Q: What chemical problem does this site on an Enterococcus kinase pose?

A: It sets aromatic and aliphatic side chains beside a run of acidic ones. An antibody Fv has to cover the greasy surface while leaving the carboxylates with polar partners or water.

Q: Here are the starting sequences, each numbered sequentially.

Target: MEVILLMGLQASGKSTFYKRYFSDSHLRLNLDMLNTRYKEKQLLSTCLEISQSVVIDNTNPTKLDRQRYFQLAGRADVTFIGYYFQSKLAECLKRNQQRTGQAHLPEIALKATAAKLELPDFDEGFSQLYYVTQTADQGFDIKEWENEI

Starting Fv: VH: DVQLQESGPSLVKPSQTLSLTCSVTGDSIKSGTWSWIRKFPGNRLEYMGYVNYKGNIYYNPSLKSRISITRDTSKNQYYLDLNSVTTEDTATYYCANRLAEYWGQGTLVTVSA VL: DIVLTQSPATLSVTPGNSVSLSCRASQSVGPHFHWYQQKSHESPRLLIKYIYSSASGIPSRFSGSGSGTDFTLSINSVETEDFGMYFCQQSSSPNWTFGGGTKLEIK

Structure prediction before any mutation:
Amino acid sequence: MEVILLMGLQASGKSTFYKRYFSDSHLRLNLDMLNTRYKEKQLLSTCLEISQSVVIDNTNPTKLDRQRYFQLAGRADVTFIGYYFQSKLAECLKRNQQRTGQAHLPEIALKATAAKLELPDFDEGFSQLYYVTQTADQGFDIKEWENEI
Amino acid sequence: DVQLQESGPSLVKPSQTLSLTCSVTGDSIKSGTWSWIRKFPGNRLEYMGYVNYKGNIYYNPSLKSRISITRDTSKNQYYLDLNSVTTEDTATYYCANRLAEYWGQGTLVTVSA
Amino acid sequence: DIVLTQSPATLSVTPGNSVSLSCRASQSVGPHFHWYQQKSHESPRLLIKYIYSSASGIPSRFSGSGSGTDFTLSINSVETEDFGMYFCQQSSSPNWTFGGGTKLEIK
Repeated sequence: MEVILLMGLQASGKSTFYKRYFSDSHLRLNLDMLNTRYKEKQLLSTCLEISQSVVIDNTNPTKLDRQRYFQLAGRADVTFIGYYFQSKLAECLKRNQQRTGQAHLPEIALKATAAKLELPDFDEGFSQLYYVTQTADQGFDIKEWENEI
Repeated sequence: DVQLQESGPSLVKPSQTLSLTCSVTGDSIKSGTWSWIRKFPGNRLEYMGYVNYKGNIYYNPSLKSRISITRDTSKNQYYLDLNSVTTEDTATYYCANRLAEYWGQGTLVTVSA
Repeated sequence: DIVLTQSPATLSVTPGNSVSLSCRASQSVGPHFHWYQQKSHESPRLLIKYIYSSASGIPSRFSGSGSGTDFTLSINSVETEDFGMYFCQQSSSPNWTFGGGTKLEIK
């Protein structure tokens, strides 16, 4: 089974990416929807028990934040895959201004997350890592991760 | 533009080592990941392995006892060695980048006595 | 190994008509699914990457669809230059695998 971690600033395209590529095969775990770490942990534990592949659709900004998933799901039969979304603060702020309702976030929240972002590393426990950018036509470009940029 | 070019012998005898060179121009092999792929008679494609920007390698498990992929970053070349070949190794050999956006022209290698 | 099964093995089509080529994976491959074209005496050419995205310079008559394990390459209004072999390929594991190919030929 797979545990997929999406990483990056809010409004970087993570939820759209999930819906396009994984919504028919992977259960989405998203803290904005679940509201608590307790619900997230219980659902992840259930998915592990029944071998249900999942996507962790959160900002996951720091290595410490991501470590919780490796500790909870670190089993020989679990493959960890990471997708880091290009997180240019100015572009994400512009997209957030175009969002309405519950999707809109205060600018200070985006800035706070941007200040915390840490690039992923294979040494965290990922078997596969990818870098994702949004294209001008609202598509995605996916590149294999290189540890040194 | 990125270009890849295979070079090496077109005929190899059974039990010998098949050795090929891929010369890359228009990009540096110090970045990205660089692959060998072969196509058998009958249109079956087989991924053989890669060498990446750090010099880390991956080999297809079916070949791991016989294959070696190496590189020389000063020449911007990478290499395939396939040991102990048989007639079943007769194929067209391609070098390509990992994303397979760029392929060499391919070189037919025949293994026969 | 992830097995890719292409069908049909051969498609005969009159130029101007539309066709669909199928590929089934033995397990889910996420976005890491691609289509290649290979004409006689040429190297493979990337057509569609990551299920849906056209590679550089590919005509708009080529499109990809599918998800999970079932994937389709569609060619709208086949042109004479489109005849040749088509391969699907997965890159979700380090050991890439290819489908057995579909030959597109003139009817």

How firm is the evidence?

A: The structures and binding effects are all a model's predictions, not measurements. Binder residues carry VH or VL; the rest are the target's.

Q: The first candidate has VH Y53H and VL G30D. VH Y53 packs against E146 and hydrogen-bonds to the N147 backbone, while VL G30 grazes F22. Can the pair be regarded as beneficial?

A: No, it is predicted to be highly detrimental, and the starting design remains the incumbent. No reliable pose emerges, so contacts cannot show which edit is responsible.

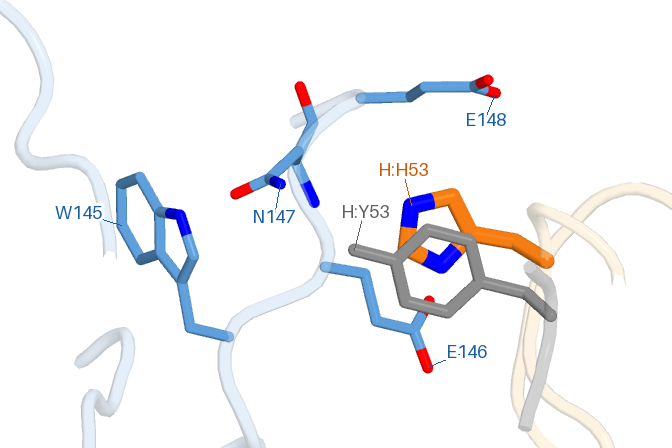
VH Y53H beside target W145 through E148, with the old side chain gray, the new one orange and target residues blue. Here and below, any dashes link polar atoms that lie close in one sampled model; some don't hold up in repeat predictions, and the text doesn't count them.

Q: How do VH T33N and VH Y53F alter the interaction? VH T33 has no steady contact, and VH Y53 lies against E146 and N147.

A: The predicted interaction is enhanced, and both edits enter the incumbent. VH N33 hydrogen-bonds to E144, and VH F53 packs against F122, W145, E146 and N147. VH K54 also gains a salt bridge to D121, though VL Y50 loses its bond to the I142 backbone. The amide's reach and the ring's broader packing may both help.

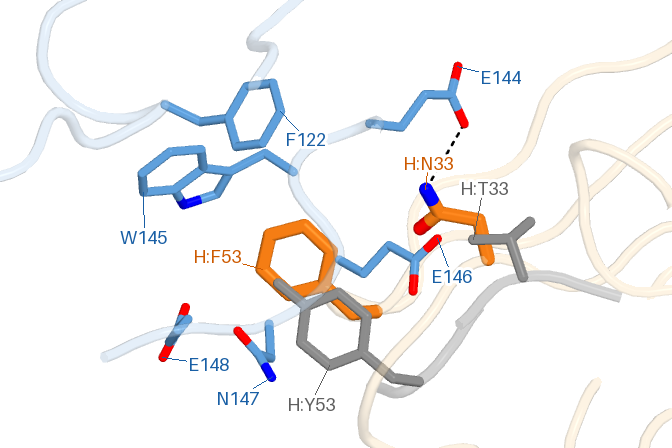
VH Y53F and VH T33N with target F122 and E144 through E148.

Q: What happens to binding with VH G32A and VL P31I? VH G32 bonds backbone to backbone with E146, and VL P31 rests on Y21, F22 and I142.

A: Predicted binding drops sharply, with no dependable pose. Glycine and proline both shape loops, so either replacement could disturb the fit.

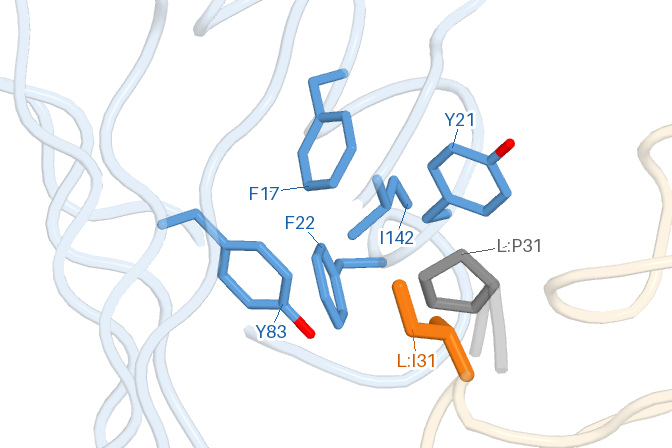
VL P31I among target F17, Y21, F22, Y83 and I142.

Q: VH S31 brushes E146 and N147, and VL S92 brushes Q128. Is a candidate with VH S31Y and VL S92E likely to gain or lose affinity?

A: It is expected to lose a great deal, and the model cannot place it convincingly. Added bulk, or added negative charge against an acidic surface, might be the cause.

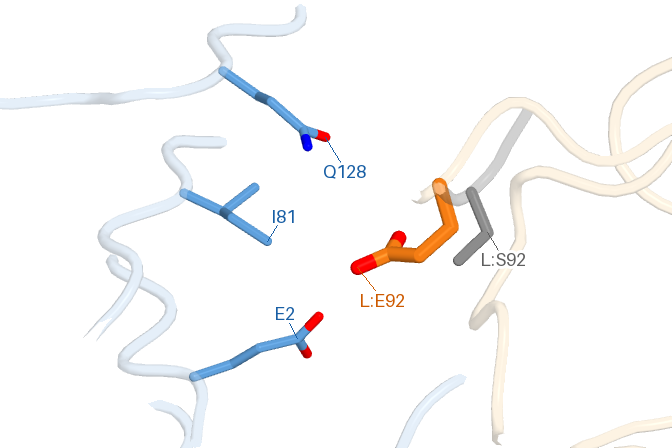
VL S92E near target E2, I81 and Q128.

Q: Would VL Y50F with VL S53K bind more weakly or more strongly than the incumbent? VL Y50 packs on I142, and VL S53 hydrogen-bonds to the F140 backbone.

A: Probably neither; the predictions are roughly equal, so the incumbent stays. VL F50 keeps the I142 packing, suggesting the hydroxyl is dispensable. VL K53 forms a salt bridge with D141 while VL K49 loses its own, apparently just an exchange of partners.

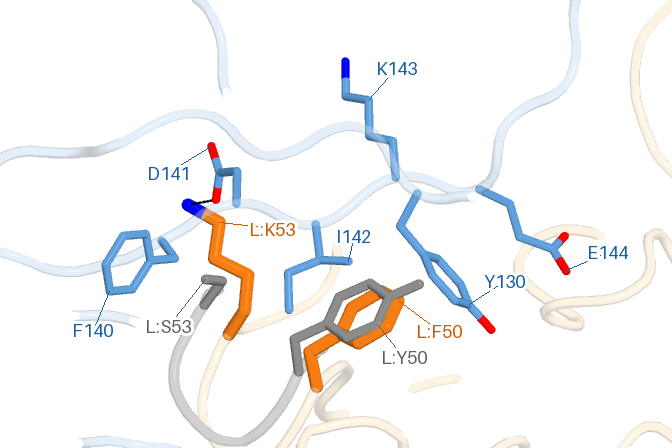
VL Y50F and VL S53K with target Y130 and F140 through E144.

Q: Can VL Y50K with VL W96R be considered beneficial? The tyrosine sits on I142, and the tryptophan only skims E144.

A: No, the pair is predicted to be detrimental. VL K50 still touches I142, and VL R96 makes a salt bridge with E144. However, VL P31 loses F22, VL I51 loses Y21, and the VL K49 bridge to D141 breaks. The new charge pair seemingly cannot repay those losses.

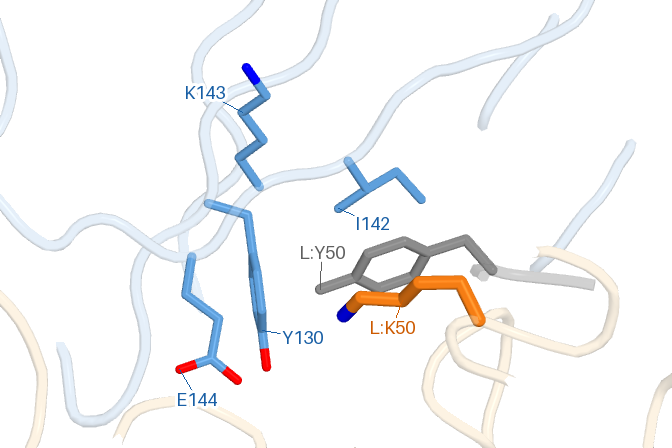
VL Y50K beside target Y130, I142, K143 and E144.

Q: How do VL Y50W and VL S53R change the interaction, replacing the residues that meet I142 and the F140 backbone?

A: The modelled interaction is diminished. VL W50 packs on Y130 and I142 and bonds to the I142 backbone, while VL R53 takes D141 from VL K49. VL Y52 adds hydrogen bonds to R20 and Y21. These richer contacts do not explain the decline.

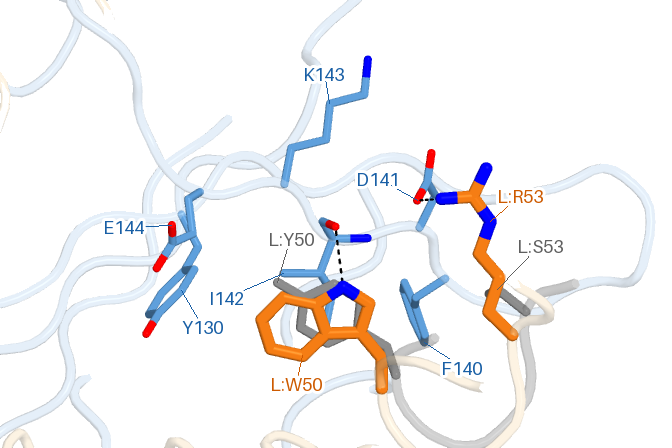
VL Y50W and VL S53R with target Y130 and F140 through E144.

Q: What happens with VH F53S and VL W96Y? The phenylalanine covers F122 and W145 through N147, and the tryptophan lightly touches E144.

A: Predicted binding goes down. VL Y96 hydrogen-bonds to E144, but VH S53 merely grazes E146. The pose shifts, and despite some new contacts, the links from VH G32 to E146, VH N33 to E144 and VH K54 to D121 vanish. The ring may have been anchoring this side of the interface.

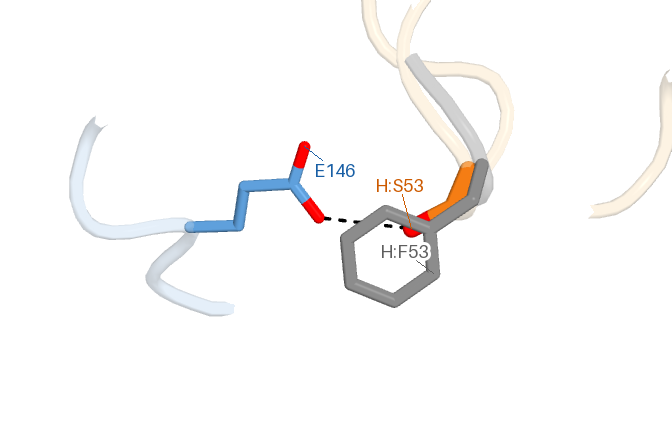
VH F53S near target E146, with the earlier binder superposed on the candidate's pose.

Q: VL G30 just reaches Y21 and F22, and VL P31 packs against both and I142. Should VL G30F with VL P31F gain or lose affinity?

A: It is predicted to lose heavily, and no trustworthy pose appears. Two rings may crowd the patch or reshape the loop, however well aromatics suit a greasy surface in principle.

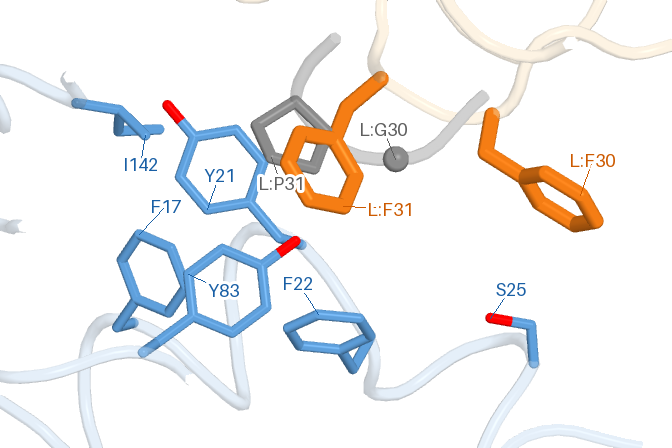
VL P31F and VL G30F with target F17, Y21, F22, Y83 and I142.

Q: Would VH S31N with VH F53L bind more weakly or more strongly? The serine brushes E146 and N147, and the phenylalanine spans F122 and W145 through N147.

A: More weakly, by prediction. VH N31 has no steady contact, VH L53 packs only on E146, and hydrogen bonds to the E146 and F140 backbones disappear. Leucine is hydrophobic but probably lacks the broad, flat face this spot favors.

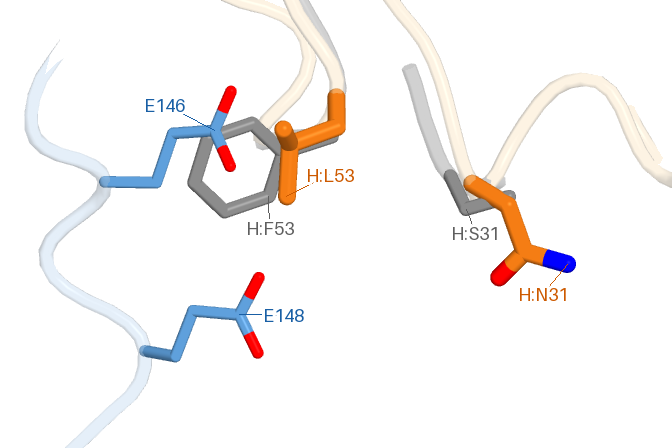
VH F53L and VH S31N near target E146 and E148, with the earlier binder superposed on the candidate's pose.

Q: Are VL P31Y and VL H32W beneficial? The proline lies on Y21, F22 and I142; the histidine packs on Y83 and Y130 and hydrogen-bonds to Y83.

A: No, they are predicted to be severely detrimental, leaving no credible pose. Every candidate replacing this proline has fared similarly, which suggests a need for its compact, rigid shape, although each carries a second edit.

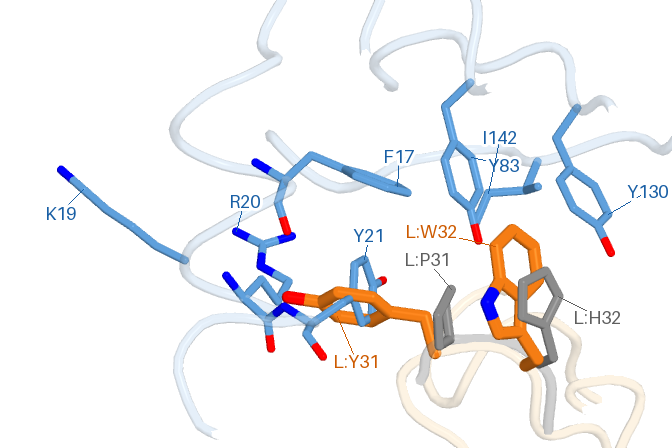
VL P31Y and VL H32W, superposed on the incumbent's pose, near target Y21, Y83, Y130 and I142.

Q: How do VH G32K and VH L99I alter the interaction? The glycine has its backbone bond to E146, and the leucine has no steady contact.

A: The computed interaction is enhanced, and both edits join the incumbent. VH K32 packs against E146, without a salt bridge, and VH I99 packs against E144. Covering these glutamates may outweigh the loss of the glycine's bond and of VL links to D141 and F140. Evidently, VH position 32 need not be glycine.

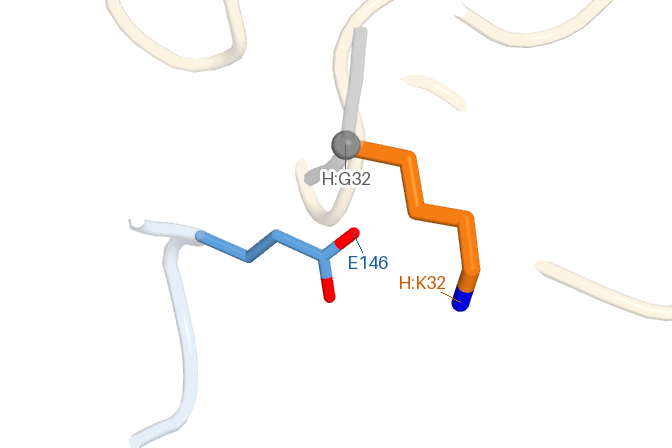
VH G32K beside target E146.

Q: What happens to binding with VL V29L and VL F33L, where neither original residue steadily touches the target?

A: It is predicted to go up, and this candidate becomes the incumbent. Neither leucine contacts the target, though the VH K30 backbone gains a hydrogen bond to N147. Repacking beneath the VL loop could be responsible, but the contacts do not establish that.

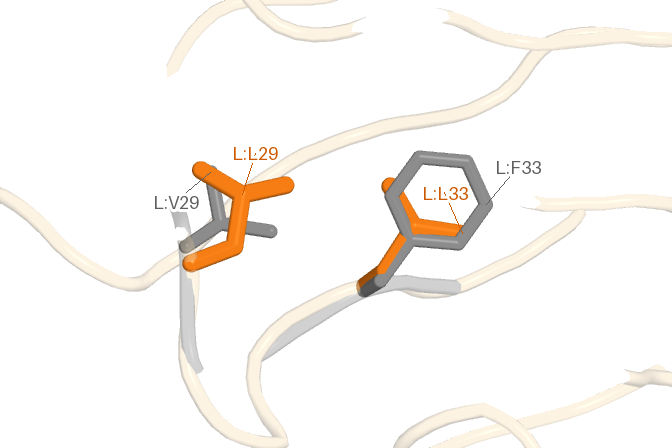
VL V29L and VL F33L, with no target residue close enough to draw.

Q: Is VH K30S with VH K54E likely to gain or lose affinity? VH K30 bonds to N147 through its backbone, and VH K54 forms salt bridges with D121 and D123.

A: A large loss is expected. VH S30 keeps the backbone bond, whereas VH E54 loses both bridges and only grazes F122. Reversing the charge beside two aspartates is the likelier cause.

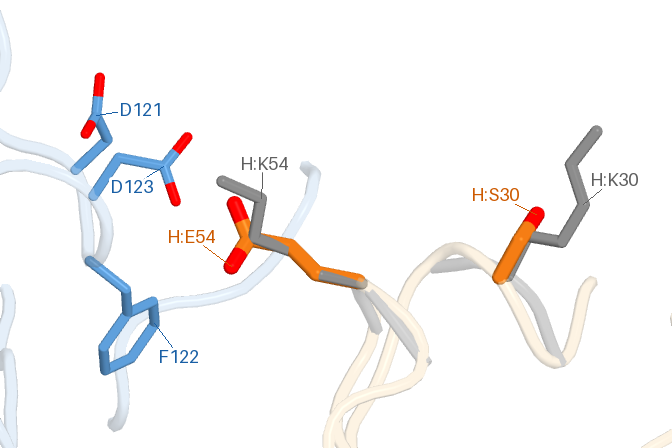
VH K54E and VH K30S with target D121, F122 and D123.

Q: Would VH R98G with VH I99V bind more weakly or more strongly? Both originals pack on E144, and the arginine also forms a salt bridge with it.

A: Probably neither; predicted binding is about equal, and the incumbent stands. VH G98 hardly reaches E144, but VH V99 packs against it and adds a backbone hydrogen bond. VH K32 gains salt bridges to E146 and E148, perhaps compensating, although VH D27 comes unfavorably close to E148.

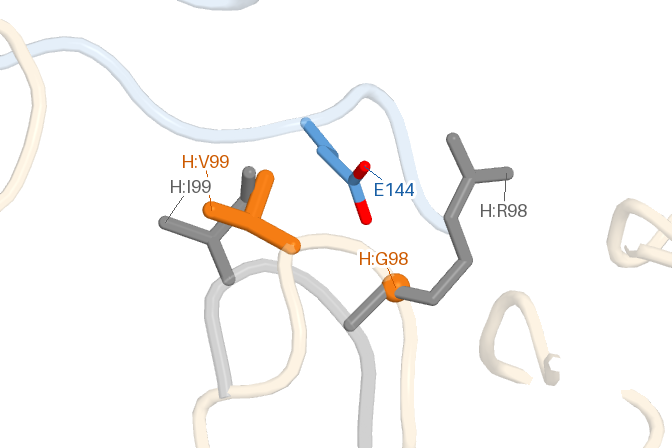
VH I99V and VH R98G beside target E144.

Q: Which design comes out best overall?

A: The one carrying VH G32K, T33N, Y53F and L99I with VL V29L and F33L. It has a confidently modelled interface and is predicted to bind far better than the start.

Final Fv: VH: DVQLQESGPSLVKPSQTLSLTCSVTGDSIKSKNWSWIRKFPGNRLEYMGYVNFKGNIYYNPSLKSRISITRDTSKNQYYLDLNSVTTEDTATYYCANRIAEYWGQGTLVTVSA VL: DIVLTQSPATLSVTPGNSVSLSCRASQSLGPHLHWYQQKSHESPRLLIKYIYSSASGIPSRFSGSGSGTDFTLSINSVETEDFGMYFCQQSSSPNWTFGGGTKLEIK

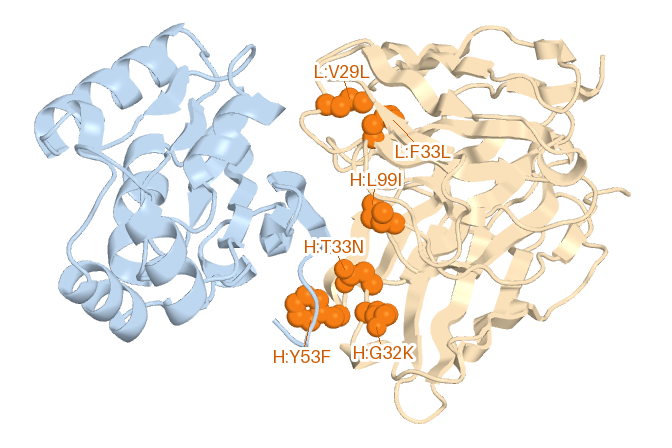
The final complex, with the target pale blue, the binder pale orange and side chains that differ from the start as orange spheres.

Q: What does this target want from a binder?

A: On the VH side, the predictions favor phenylalanine at 53 across F122 and W145 through N147, and a positive charge at 54 facing D121 and D123. E144 suits a hydrogen-bonding amide at VH 33 and a branched aliphatic at VH 99, while its salt bridge with VH R98 appears replaceable.

On the VL side, they favor proline at 31 against Y21, F22 and I142, histidine at 32 against Y83 and Y130, and tyrosine or phenylalanine at 50 on I142. Leucines at VL 29 and 33 may help indirectly.

They argue against bulky residues at VL 30 to 32, smaller side chains at VH 53, an acid at VH 54, and trading established packing for an extra salt bridge. Since the edits come in pairs, each single-position preference remains an inference.